# Antibody edits against an HTH arsR-type domain-containing protein from Enterobacterales

Target sequence: MHDLSDEFQRANEAQFFLKSISNPSRLLILCALMKTPGLSNSEIATLCGLSVSSTSQYLVKMIDIGILERKKTGKEAHYSIKDERVIEVLTILKKIF

Starting antibody, numbered sequentially along each chain: VH: EVQLVQSGAEVKKPGDSLKISCKGSGYTSTRSDIGWVRQKPGKGLEWMGIILYSVEFTRYSPSSLGQVSISVDKSISTAYLQWSSLKASDTAMYYCARRERSPGSPTSKRGFIYWGQGTLVTVSS VL: QSVLTQPPSVSAAPGQKVTISCSGSNSYTESYDVSWYQQLPETAPKLLIYENNKRHSGIPDRFSGSKSGTSATLGITGLQTGDEADYYCGTSDSAITSAVFGTGTKVTVL

A model of the two together, with the target as the first chain:
Amino acid sequence: MHDLSDEFQRANEAQFFLKSISNPSRLLILCALMKTPGLSNSEIATLCGLSVSSTSQYLVKMIDIGILERKKTGKEAHYSIKDERVIEVLTILKKIF
Amino acid sequence: EVQLVQSGAEVKKPGDSLKISCKGSGYTSTRSDIGWVRQKPGKGLEWMGIILYSVEFTRYSPSSLGQVSISVDKSISTAYLQWSSLKASDTAMYYCARRERSPGSPTSKRGFIYWGQGTLVTVSS
Amino acid sequence: QSVLTQPPSVSAAPGQKVTISCSGSNSYTESYDVSWYQQLPETAPKLLIYENNKRHSGIPDRFSGSKSGTSATLGITGLQTGDEADYYCGTSDSAITSAVFGTGTKVTVL
């Protein structure tokens, strides 16, 4: 019984993590940041074929949930993956697909 | 307790292939990474690249990309640095190094805590 | 590309204090936390400081780190002859997919 409760908690954590990345635009942004950490919003938008406005919305959401981190230096903000589990999962996904 | 043990010194000629190793022990985590750092004679430390053991994700520095290959054999906890054709400019000390990841923490800002003893590679005619 | 600049050398008499600066030419890399390494002659580097100002286990409190804006500093007080070494700053991203080392500073004890 105790093990089942722990399993449900871990499953809930996994669900929240999977939902946080389960979007084509988020996956594109994450792949770009896996390849090149520290990109600006405009660089990400260009690489992913998204508008700057749309990219900003995805970035804000992914920072809020702890997937990305933002570092502001002077005029621009730069983004990188904060949660290393993203690198591990996306590496596997790229091998499968 | 964590140890990184590297293969012995190498004396090679230009054009030779070479694979040097870094065997780790004492880990409690299955999620591990190994970085490679080069130090040419009389020069500073230069990061070359990294591999994540769990999924074999690799990332190279710009100067190392296409020049060297990083790989792992997870069954023996060993990372490798490999050249297909050595140049005299590859003469250097090569270190493997590992960052510690904290269980349950999504981020680690620690530097390279564990270092191998180094492998001296000499490439000369 | 990213470069972390350090003075080539510093020196002081035993018992004195030295400081070593580390600054980036690329403002992005200066945003990451800084670590500091000691490399004694003919040895592998050893971690001294991580997360800007936290001493690694077993490092004496005469070694201190700080970061202000785009610059980081390693301080060594009570300088000893055994502190003669090369010192490097370094940064890396949180997911550990990249790193860069500083140009290095030789500390000489007079």

All structures and binding outcomes here are computational estimates, and none has been measured.

## Trial 1

Heavy-chain Asp33 and light-chain Ile96 make no lasting target contact. Light-chain Asp93 and Thr97 graze the target's Pro37, and Thr97 also its Ile87. What do heavy-chain D33W and light-chain D93P, I96L and T97S do together?

They are expected to help, and the variant becomes the template, the running best on which edits are made. Trp33 hydrogen-bonds to the target's Glu84 and rests against its Ile87, while Leu96 covers its Pro37 and Ile87. Pro93 and Ser97 make no lasting contact. Burying nonpolar surface plausibly helps, though no edit is isolated.

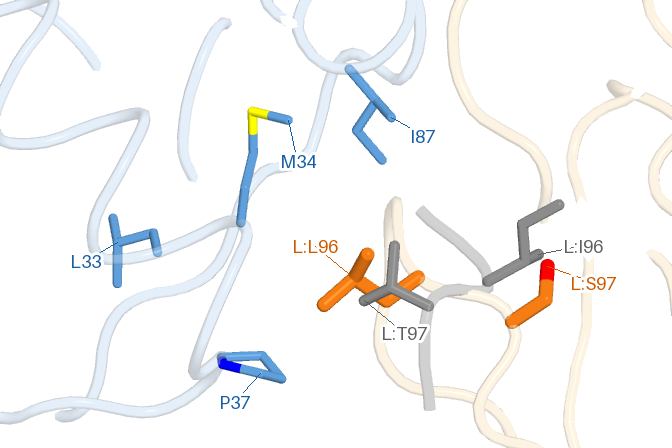
Light-chain I96L and T97S near the target's Pro37 and Ile87, with old side chains gray, new ones orange and target residues blue. Only one of the repeated predictions is pictured each time, with dashes for its possible hydrogen bonds; only those that persist from model to model count as bonds in the text.

## Trial 2

Heavy-chain Phe57 lies against the target's Met34 and Ile87. Heavy-chain Pro106 touches the target's Asp83 and Arg85 and shares a backbone hydrogen bond with its Glu84, while neighboring Thr107 meets its Lys82. How do heavy-chain F57E, P106R and T107I fare?

The result is a poorer predicted binder, so the template stays. Arg106 forms a salt bridge with the target's Asp83 but approaches its positive Arg85. Ile107 adds contact with the target's Glu84, while Glu57 only skims the nonpolar patch. Charge repulsion and reduced packing may outweigh the gains.

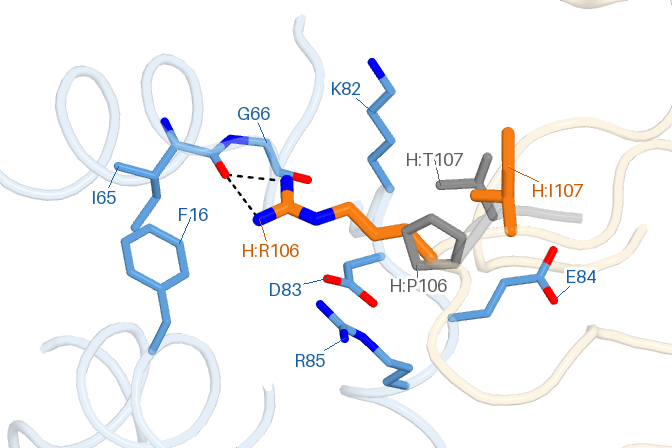
Heavy-chain P106R and T107I beside the target's Lys82, Asp83, Glu84 and Arg85.

## Trial 3

In the heavy chain, Leu52 touches the target's Glu88, Arg59 meets its Pro37 and Lys35 backbone, Arg101 sits near its Arg85, and Ser108 brushes its Glu84. What follows from heavy-chain L52K, R59W, R101E and S108N?

These edits are expected to hurt badly and are dropped. The variant cannot be placed reliably, leaving no contacts to interpret. One possibility is that Glu101 is repelled by the target's acidic Glu84 and Glu88.

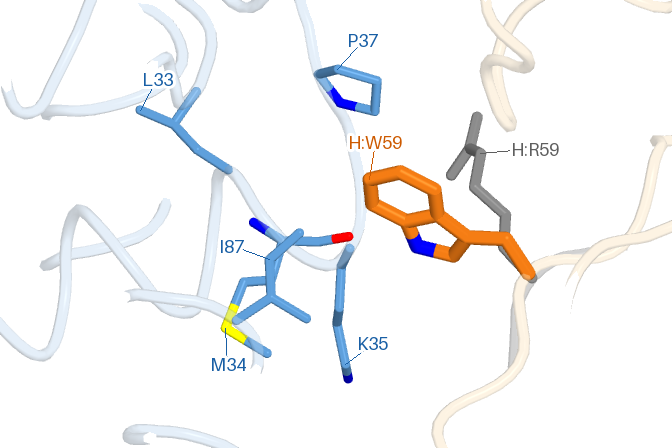
Heavy-chain R59W near the target's Met34, Lys35 and Pro37, with the variant laid onto the earlier design's pose.

## Trial 4

Heavy-chain Ser54 hydrogen-bonds to the target's Glu88, heavy-chain Pro106 and Ser108 border its Glu84, and light-chain Leu96 covers its Pro37 and Ile87. How do heavy-chain S54A, P106R and S108F combine with light-chain L96F?

They give a poorer predicted binder, and the template stands. Ala54 lacks the hydroxyl for its bond, and Arg106 gives up its backbone bond to the target's Glu84. Both phenylalanines lean on that glutamate, probably a poor partner for them.

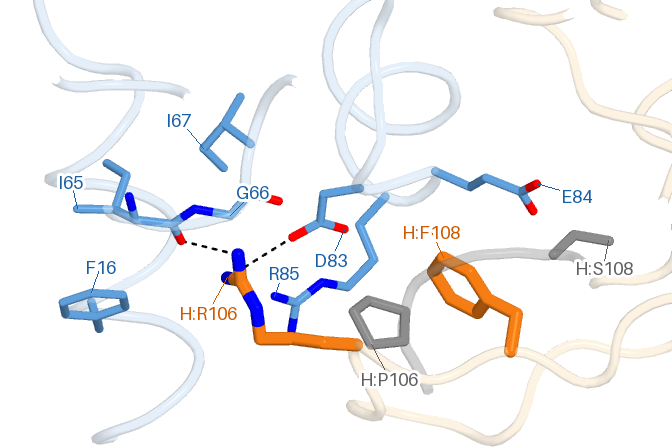
Heavy-chain P106R and S108F near the target's Asp83, Glu84 and Arg85.

## Trial 5

Heavy-chain Arg101 lies near the target's like-charged Arg85, and heavy-chain Thr107 touches its Lys82. What is the effect of heavy-chain R101N and T107W?

The pair is expected to hurt and is set aside. Trp107 spreads across the target's Lys82, Asp83 and Glu84, while Asn101 just reaches Glu84. A large ring may gain little on such charged surface, and arginine's attraction to nearby glutamates may matter more than its repulsion.

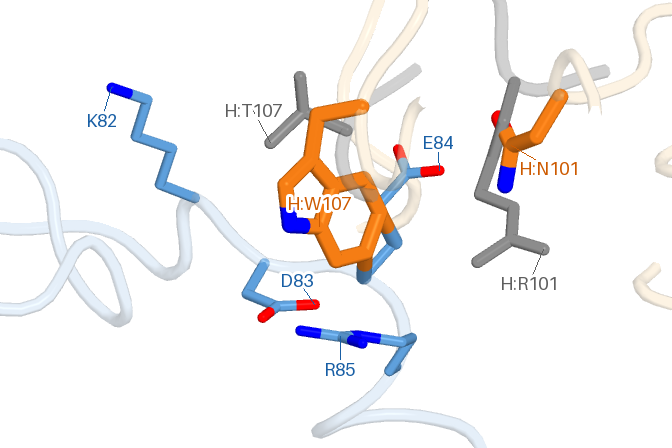
Heavy-chain T107W and R101N around the target's Lys82 through Arg85.

## Trial 6

Heavy-chain Phe57 covers the target's Met34 and Ile87, whereas heavy-chain Pro103 has no stable contact. Light-chain Tyr32 rests on the target's Lys71, which light-chain Ser31 grazes. What comes of heavy-chain F57L and P103R with light-chain S31N and Y32N?

A better predicted binder emerges and becomes the template. The edited residues hardly explain it: Leu57 and Asn32 touch only lightly, Asn31 has no stable contact, and Arg103 approaches the target's positive Arg10. Unedited heavy-chain Ser108, however, gains backbone and side-chain hydrogen bonds to the target's Glu84, suggesting that its loop sits more favorably.

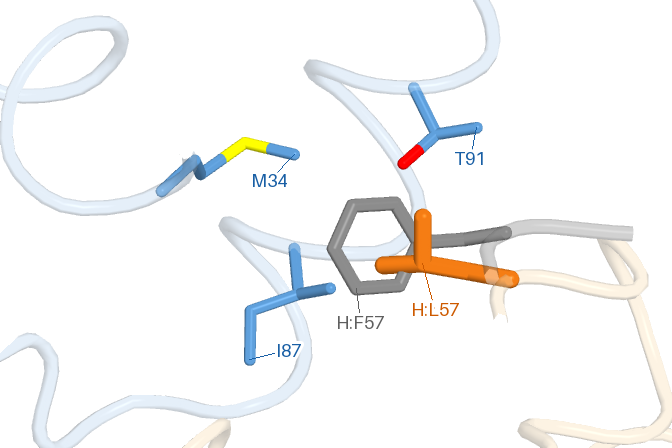
Heavy-chain F57L beside the target's Met34, Ile87 and Thr91.

## Trial 7

Light-chain Ala95 touches the target's Ile87, and light-chain Ala99 makes no lasting contact. How do light-chain A95P and A99I change the prediction?

Both edits enter the template, as together they are expected to help. Pro95 lies against the target's Glu84 as well as Ile87, and light-chain Asn31 gains a hydrogen bond to the target's Thr73. Proline may add packing while stiffening the loop. Ile99 stays out of contact but could contribute indirectly.

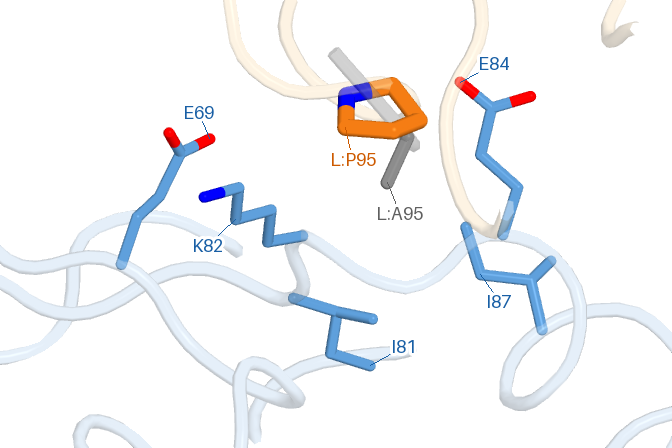
Light-chain A95P near the target's Glu84 and Ile87.

## Trial 8

Heavy-chain Ser108 hydrogen-bonds to the target's Glu84, light-chain Asp33 brushes its Lys71, and light-chain Pro95 meets its Glu84 and Ile87. What happens with heavy-chain S108D and light-chain D33S and P95K?

This is a far poorer predicted binder, and the template is kept. No trustworthy arrangement of the complex emerges. Plausibly, Asp108 repels the glutamate that serine bonded to, and lysine suits the snug proline site badly.

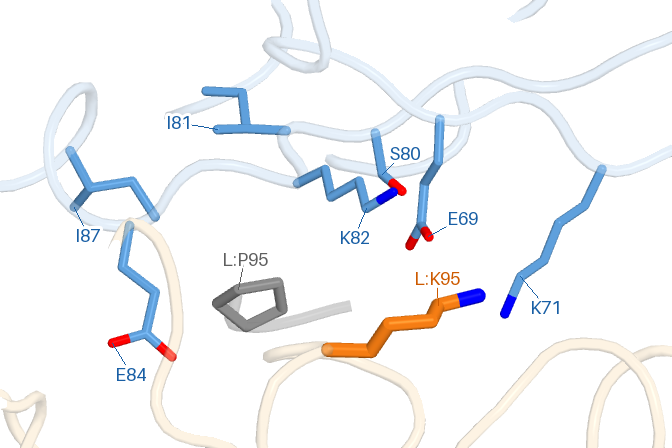
Light-chain P95K near the target's Lys82, Glu84 and Ile87.

## Trial 9

Heavy-chain Pro106 contacts the target's Asp83 and Glu84 backbone. Light-chain Asn31 bonds to the target's Thr73, and light-chain Leu96 now covers its Met34 and Ile87. How do heavy-chain P106W and light-chain N31W and L96I fare?

The set is expected to hurt greatly and is discarded. The binding position is too uncertain for contacts to explain why, though bulky tryptophans could crowd sites that held small residues.

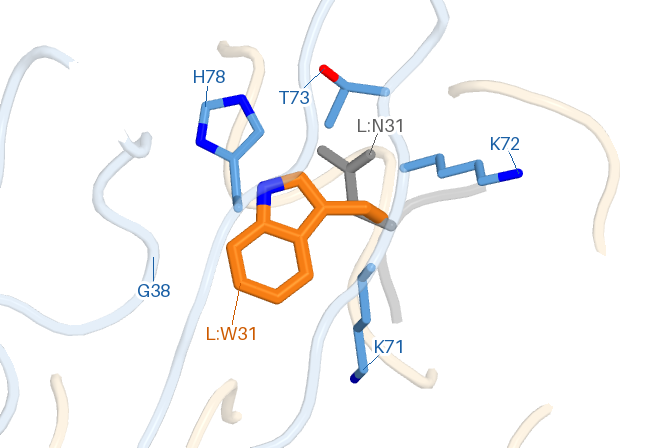
Light-chain N31W near the target's Lys71, Lys72 and Thr73.

## Trial 10

Heavy-chain Glu100 has no lasting contact with the target. What does heavy-chain E100D do on its own?

It yields a better predicted binder and joins the template. Asp100 also makes no lasting contact, so the interface offers no explanation. A shorter side chain with the same charge might settle the surrounding CDR-H3 loop.

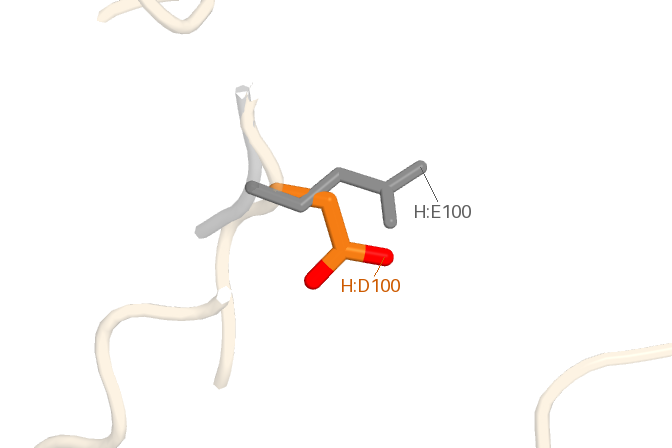
Heavy-chain E100D, with no target residue close enough to draw.

## Trial 11

Heavy-chain Leu57 skims the target's Met34, Ile87 and Thr91. Light-chain Leu96 covers the same Met34 and Ile87, and light-chain Ser97 grazes the target's Pro37 and Ser80. What do heavy-chain L57E and light-chain L96I and S97T bring?

They are expected to hurt substantially, leaving the template unchanged. Glu57 presses a charge against the target's Ile87, and Ile96 trades its Met34 for Ile81. Thr97 touches what serine did. Salt bridges to the target's Glu69 and Lys71 also vanish. A poorer match to the nonpolar patch is one likely cost.

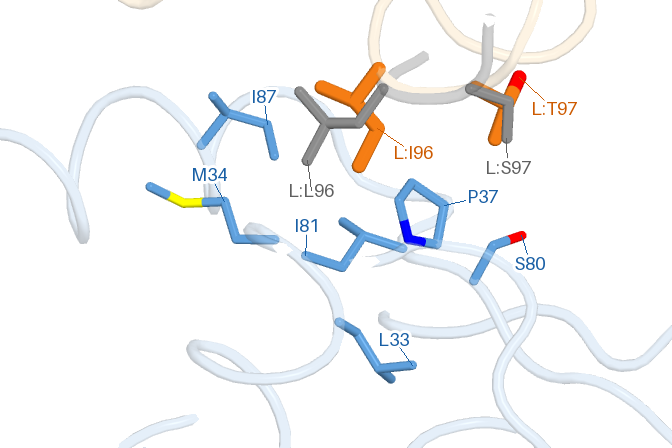
Light-chain L96I and S97T near the target's Met34, Pro37, Ile81 and Ile87.

## Trial 12

Heavy-chain Leu52 rests on the target's Glu88, while heavy-chain Leu57 and light-chain Leu96 border its Met34 and Ile87. What results from heavy-chain L52T and L57H with light-chain L96F?

The template stays, because this is a much poorer predicted binder. His57 touches both nonpolar residues, but Thr52 falls out of contact and Phe96 keeps only the target's Ile87. Heavy-chain Val55 also loses its backbone bond to the target's Lys95. The leucines' shapes may help seat these loops.

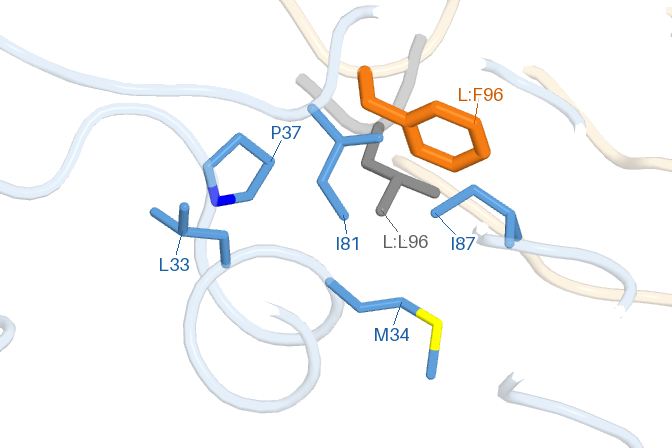
Light-chain L96F near the target's Met34 and Ile87.

## Trial 13

Heavy-chain Leu57 and light-chain Leu96 flank the target's Met34 and Ile87, while heavy-chain Lys109 and light-chain His56 have no stable contact. How do heavy-chain L57A and K109I fare with light-chain H56P and L96I?

The combination is expected to hurt severely and is not kept. Neither Ala57 nor Ile96 reaches the target's Met34, which suggests that covering it matters. Ile109 and Pro56 make no stable contact, although they could alter loop shape.

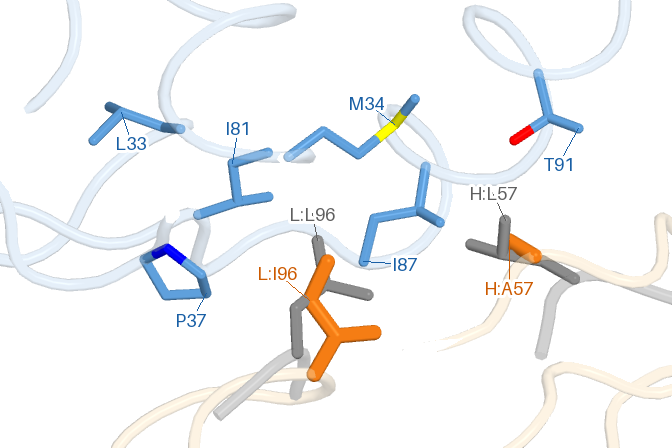
Light-chain L96I and heavy-chain L57A around the target's Met34, Ile87 and Thr91.

## Trial 14

Heavy-chain Thr30 brushes the target's Glu88, heavy-chain Leu57 skims its nonpolar patch, and light-chain Ser94 hydrogen-bonds to its Ser80. What do heavy-chain T30S and L57Y do alongside light-chain S94M?

They make a poorer predicted binder, so the template holds. Ser30 behaves like threonine. Tyr57 covers the target's Met34 and Ile87 and bonds to the Met34 backbone, but light-chain Leu96 loses that methionine. Met94 gives up the hydrogen bond and leans on the target's Glu84. These losses may outweigh tyrosine's gains.

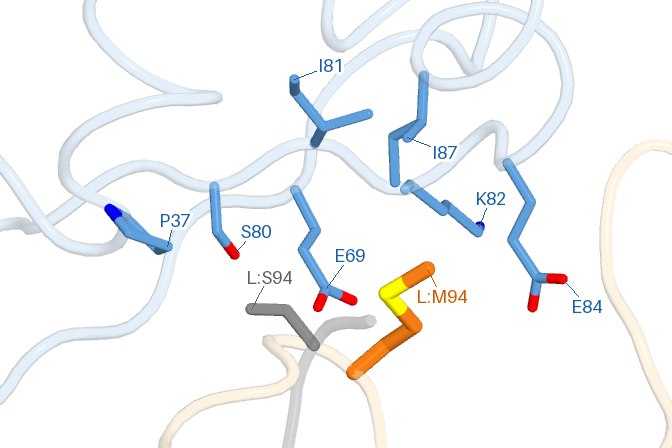
Light-chain S94M near the target's Ser80 and Glu84.

## Trial 15

Light-chain Ser94 bonds to the target's Ser80, and light-chain Pro95 fits against its Glu84 and Ile87. What is the effect of light-chain S94G and P95R?

The pair is expected to hurt considerably and is dropped. Gly94 loses the hydrogen bond, and Arg95 leaves the target's Ile87 to lie along its Lys82 and Glu84. Adding glycine while removing proline probably loosens the loop as well.

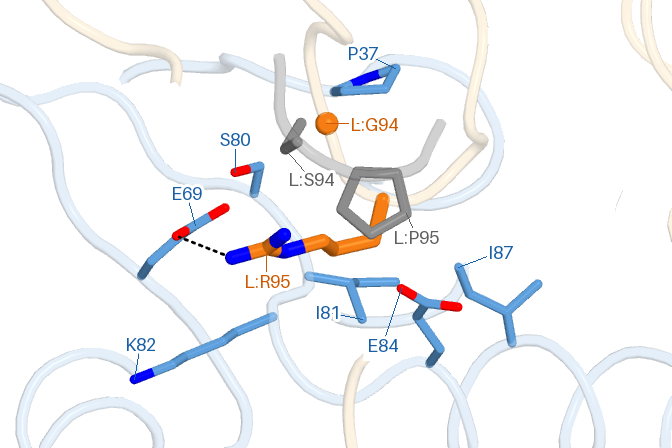
Light-chain P95R and S94G near the target's Ser80, Lys82, Glu84 and Ile87.

## Trial 16

In the heavy chain, Ser54 bonds to the target's Glu88, Pro106 meets its Asp83 and Glu84, and Arg110 forms a salt bridge with its Glu69. Light-chain Glu30 grazes the target's Thr73. What follows from heavy-chain S54R, P106E and R110S with light-chain E30P?

The variant is a far poorer predicted binder, and the template remains. Arg54 gains a salt bridge to the target's Glu88, but Glu106 only brushes its Lys82, and Ser110 and Pro30 lose contact. Heavy-chain Ser108 no longer bonds to the target's Glu84, suggesting that CDR-H3 has slipped from this acidic stretch.

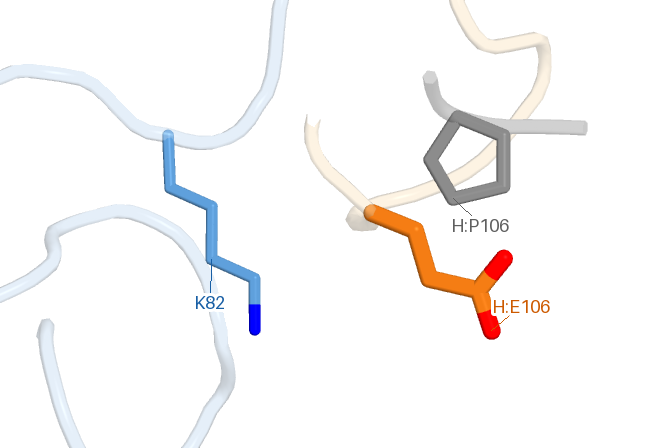
Heavy-chain P106E near the target's Lys82, with the old binder laid onto the new pose.

## Trial 17

In the heavy chain, Leu57 skims the target's Met34 and Ile87, Arg103 sits near its Arg10, and Pro106 meets its Asp83 and Glu84. Light-chain Glu30 brushes the target's Thr73. How do heavy-chain L57F, R103S and P106V combine with light-chain E30D?

They are expected to hurt sharply and are not carried forward. Phe57 makes fuller contact with the nonpolar patch, but Ser103, Val106 and Asp30 all lose touch. Heavy-chain Ser108 also loses its side-chain bond to the target's Glu84. Proline's ring may be what holds this loop in shape.

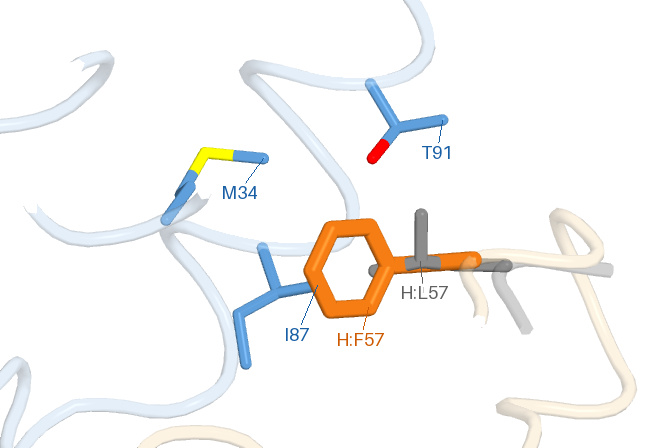
Heavy-chain L57F beside the target's Met34, Ile87 and Thr91.

## Trial 18

Heavy-chain Gly111 and light-chain Thr29 and Ser92 have no lasting target contacts. What do heavy-chain G111A and light-chain T29I and S92Q do?

They produce a better predicted binder, which becomes the template. The new residues make no lasting contact either. However, light-chain Asn32 and the Pro93 backbone now hydrogen-bond to the target's Lys71, and light-chain Asn31 to its Lys72 backbone, while light-chain Asp33 loses its salt bridge to Lys71. The edits may work by repositioning neighboring loop residues.

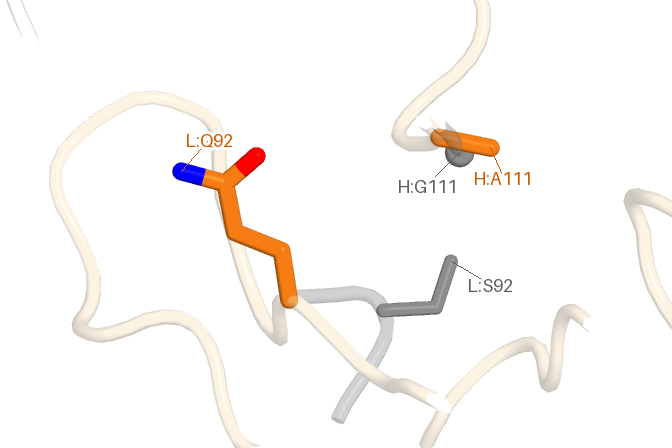
Light-chain S92Q and heavy-chain G111A, with no target residue close enough to draw.

## What the target wants

The best design carries the edits of trials 1, 6, 7, 10 and 18. It is a far better predicted binder than the start, with a confidently modelled interface.

Final sequence: VH: EVQLVQSGAEVKKPGDSLKISCKGSGYTSTRSWIGWVRQKPGKGLEWMGIILYSVELTRYSPSSLGQVSISVDKSISTAYLQWSSLKASDTAMYYCARRDRSRGSPTSKRAFIYWGQGTLVTVSS VL: QSVLTQPPSVSAAPGQKVTISCSGSNSYIENNDVSWYQQLPETAPKLLIYENNKRHSGIPDRFSGSKSGTSATLGITGLQTGDEADYYCGTQPSPLSSIVFGTGTKVTVL

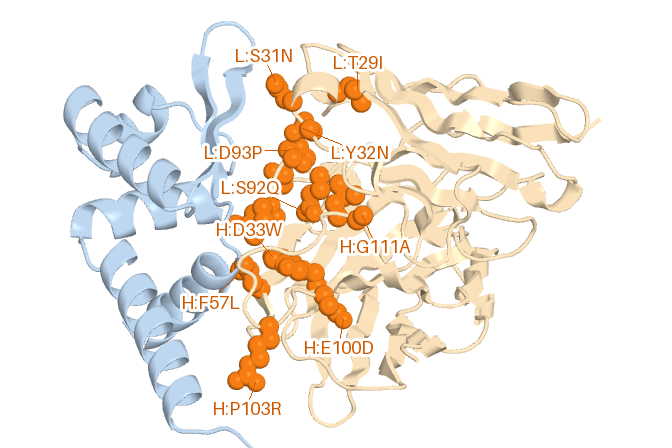
The whole final complex, with the target pale blue, the binder pale orange and side chains that differ from the start as orange spheres.

The predictions favor hydrogen-bond donors and well-placed positive charge around the target's helical Glu84 and Glu88. Heavy-chain Trp33 and Ser108 bond to Glu84, while heavy-chain Ser54 and Arg101 engage Glu88. Heavy-chain Leu52 and Val55 add compact nonpolar cover, with Val55 reaching the target's Thr91 and Ile92.

For the target's Met34 and Ile87, they favor leucine at light-chain 96 and heavy-chain 57, with proline at light-chain 95. Heavy-chain Pro106 keeps a backbone bond to the target's Glu84, and every variant replacing it is a poorer predicted binder. Along the target's strand, heavy-chain Arg110 pairs with Glu69, and small polar side chains, light-chain Asn31 and Asn32, meet Lys71 and Lys72.

The predictions disfavor acidic residues at heavy-chain 57, 101, 106 and 108, long basic ones at light-chain 95, loss of the hydroxyl at light-chain 94, and bulky rings at heavy-chain 106 to 108. These preferences are inferred from grouped edits. Only heavy-chain E100D is tested alone, and it suggests that positions outside the contact surface also deserve attention.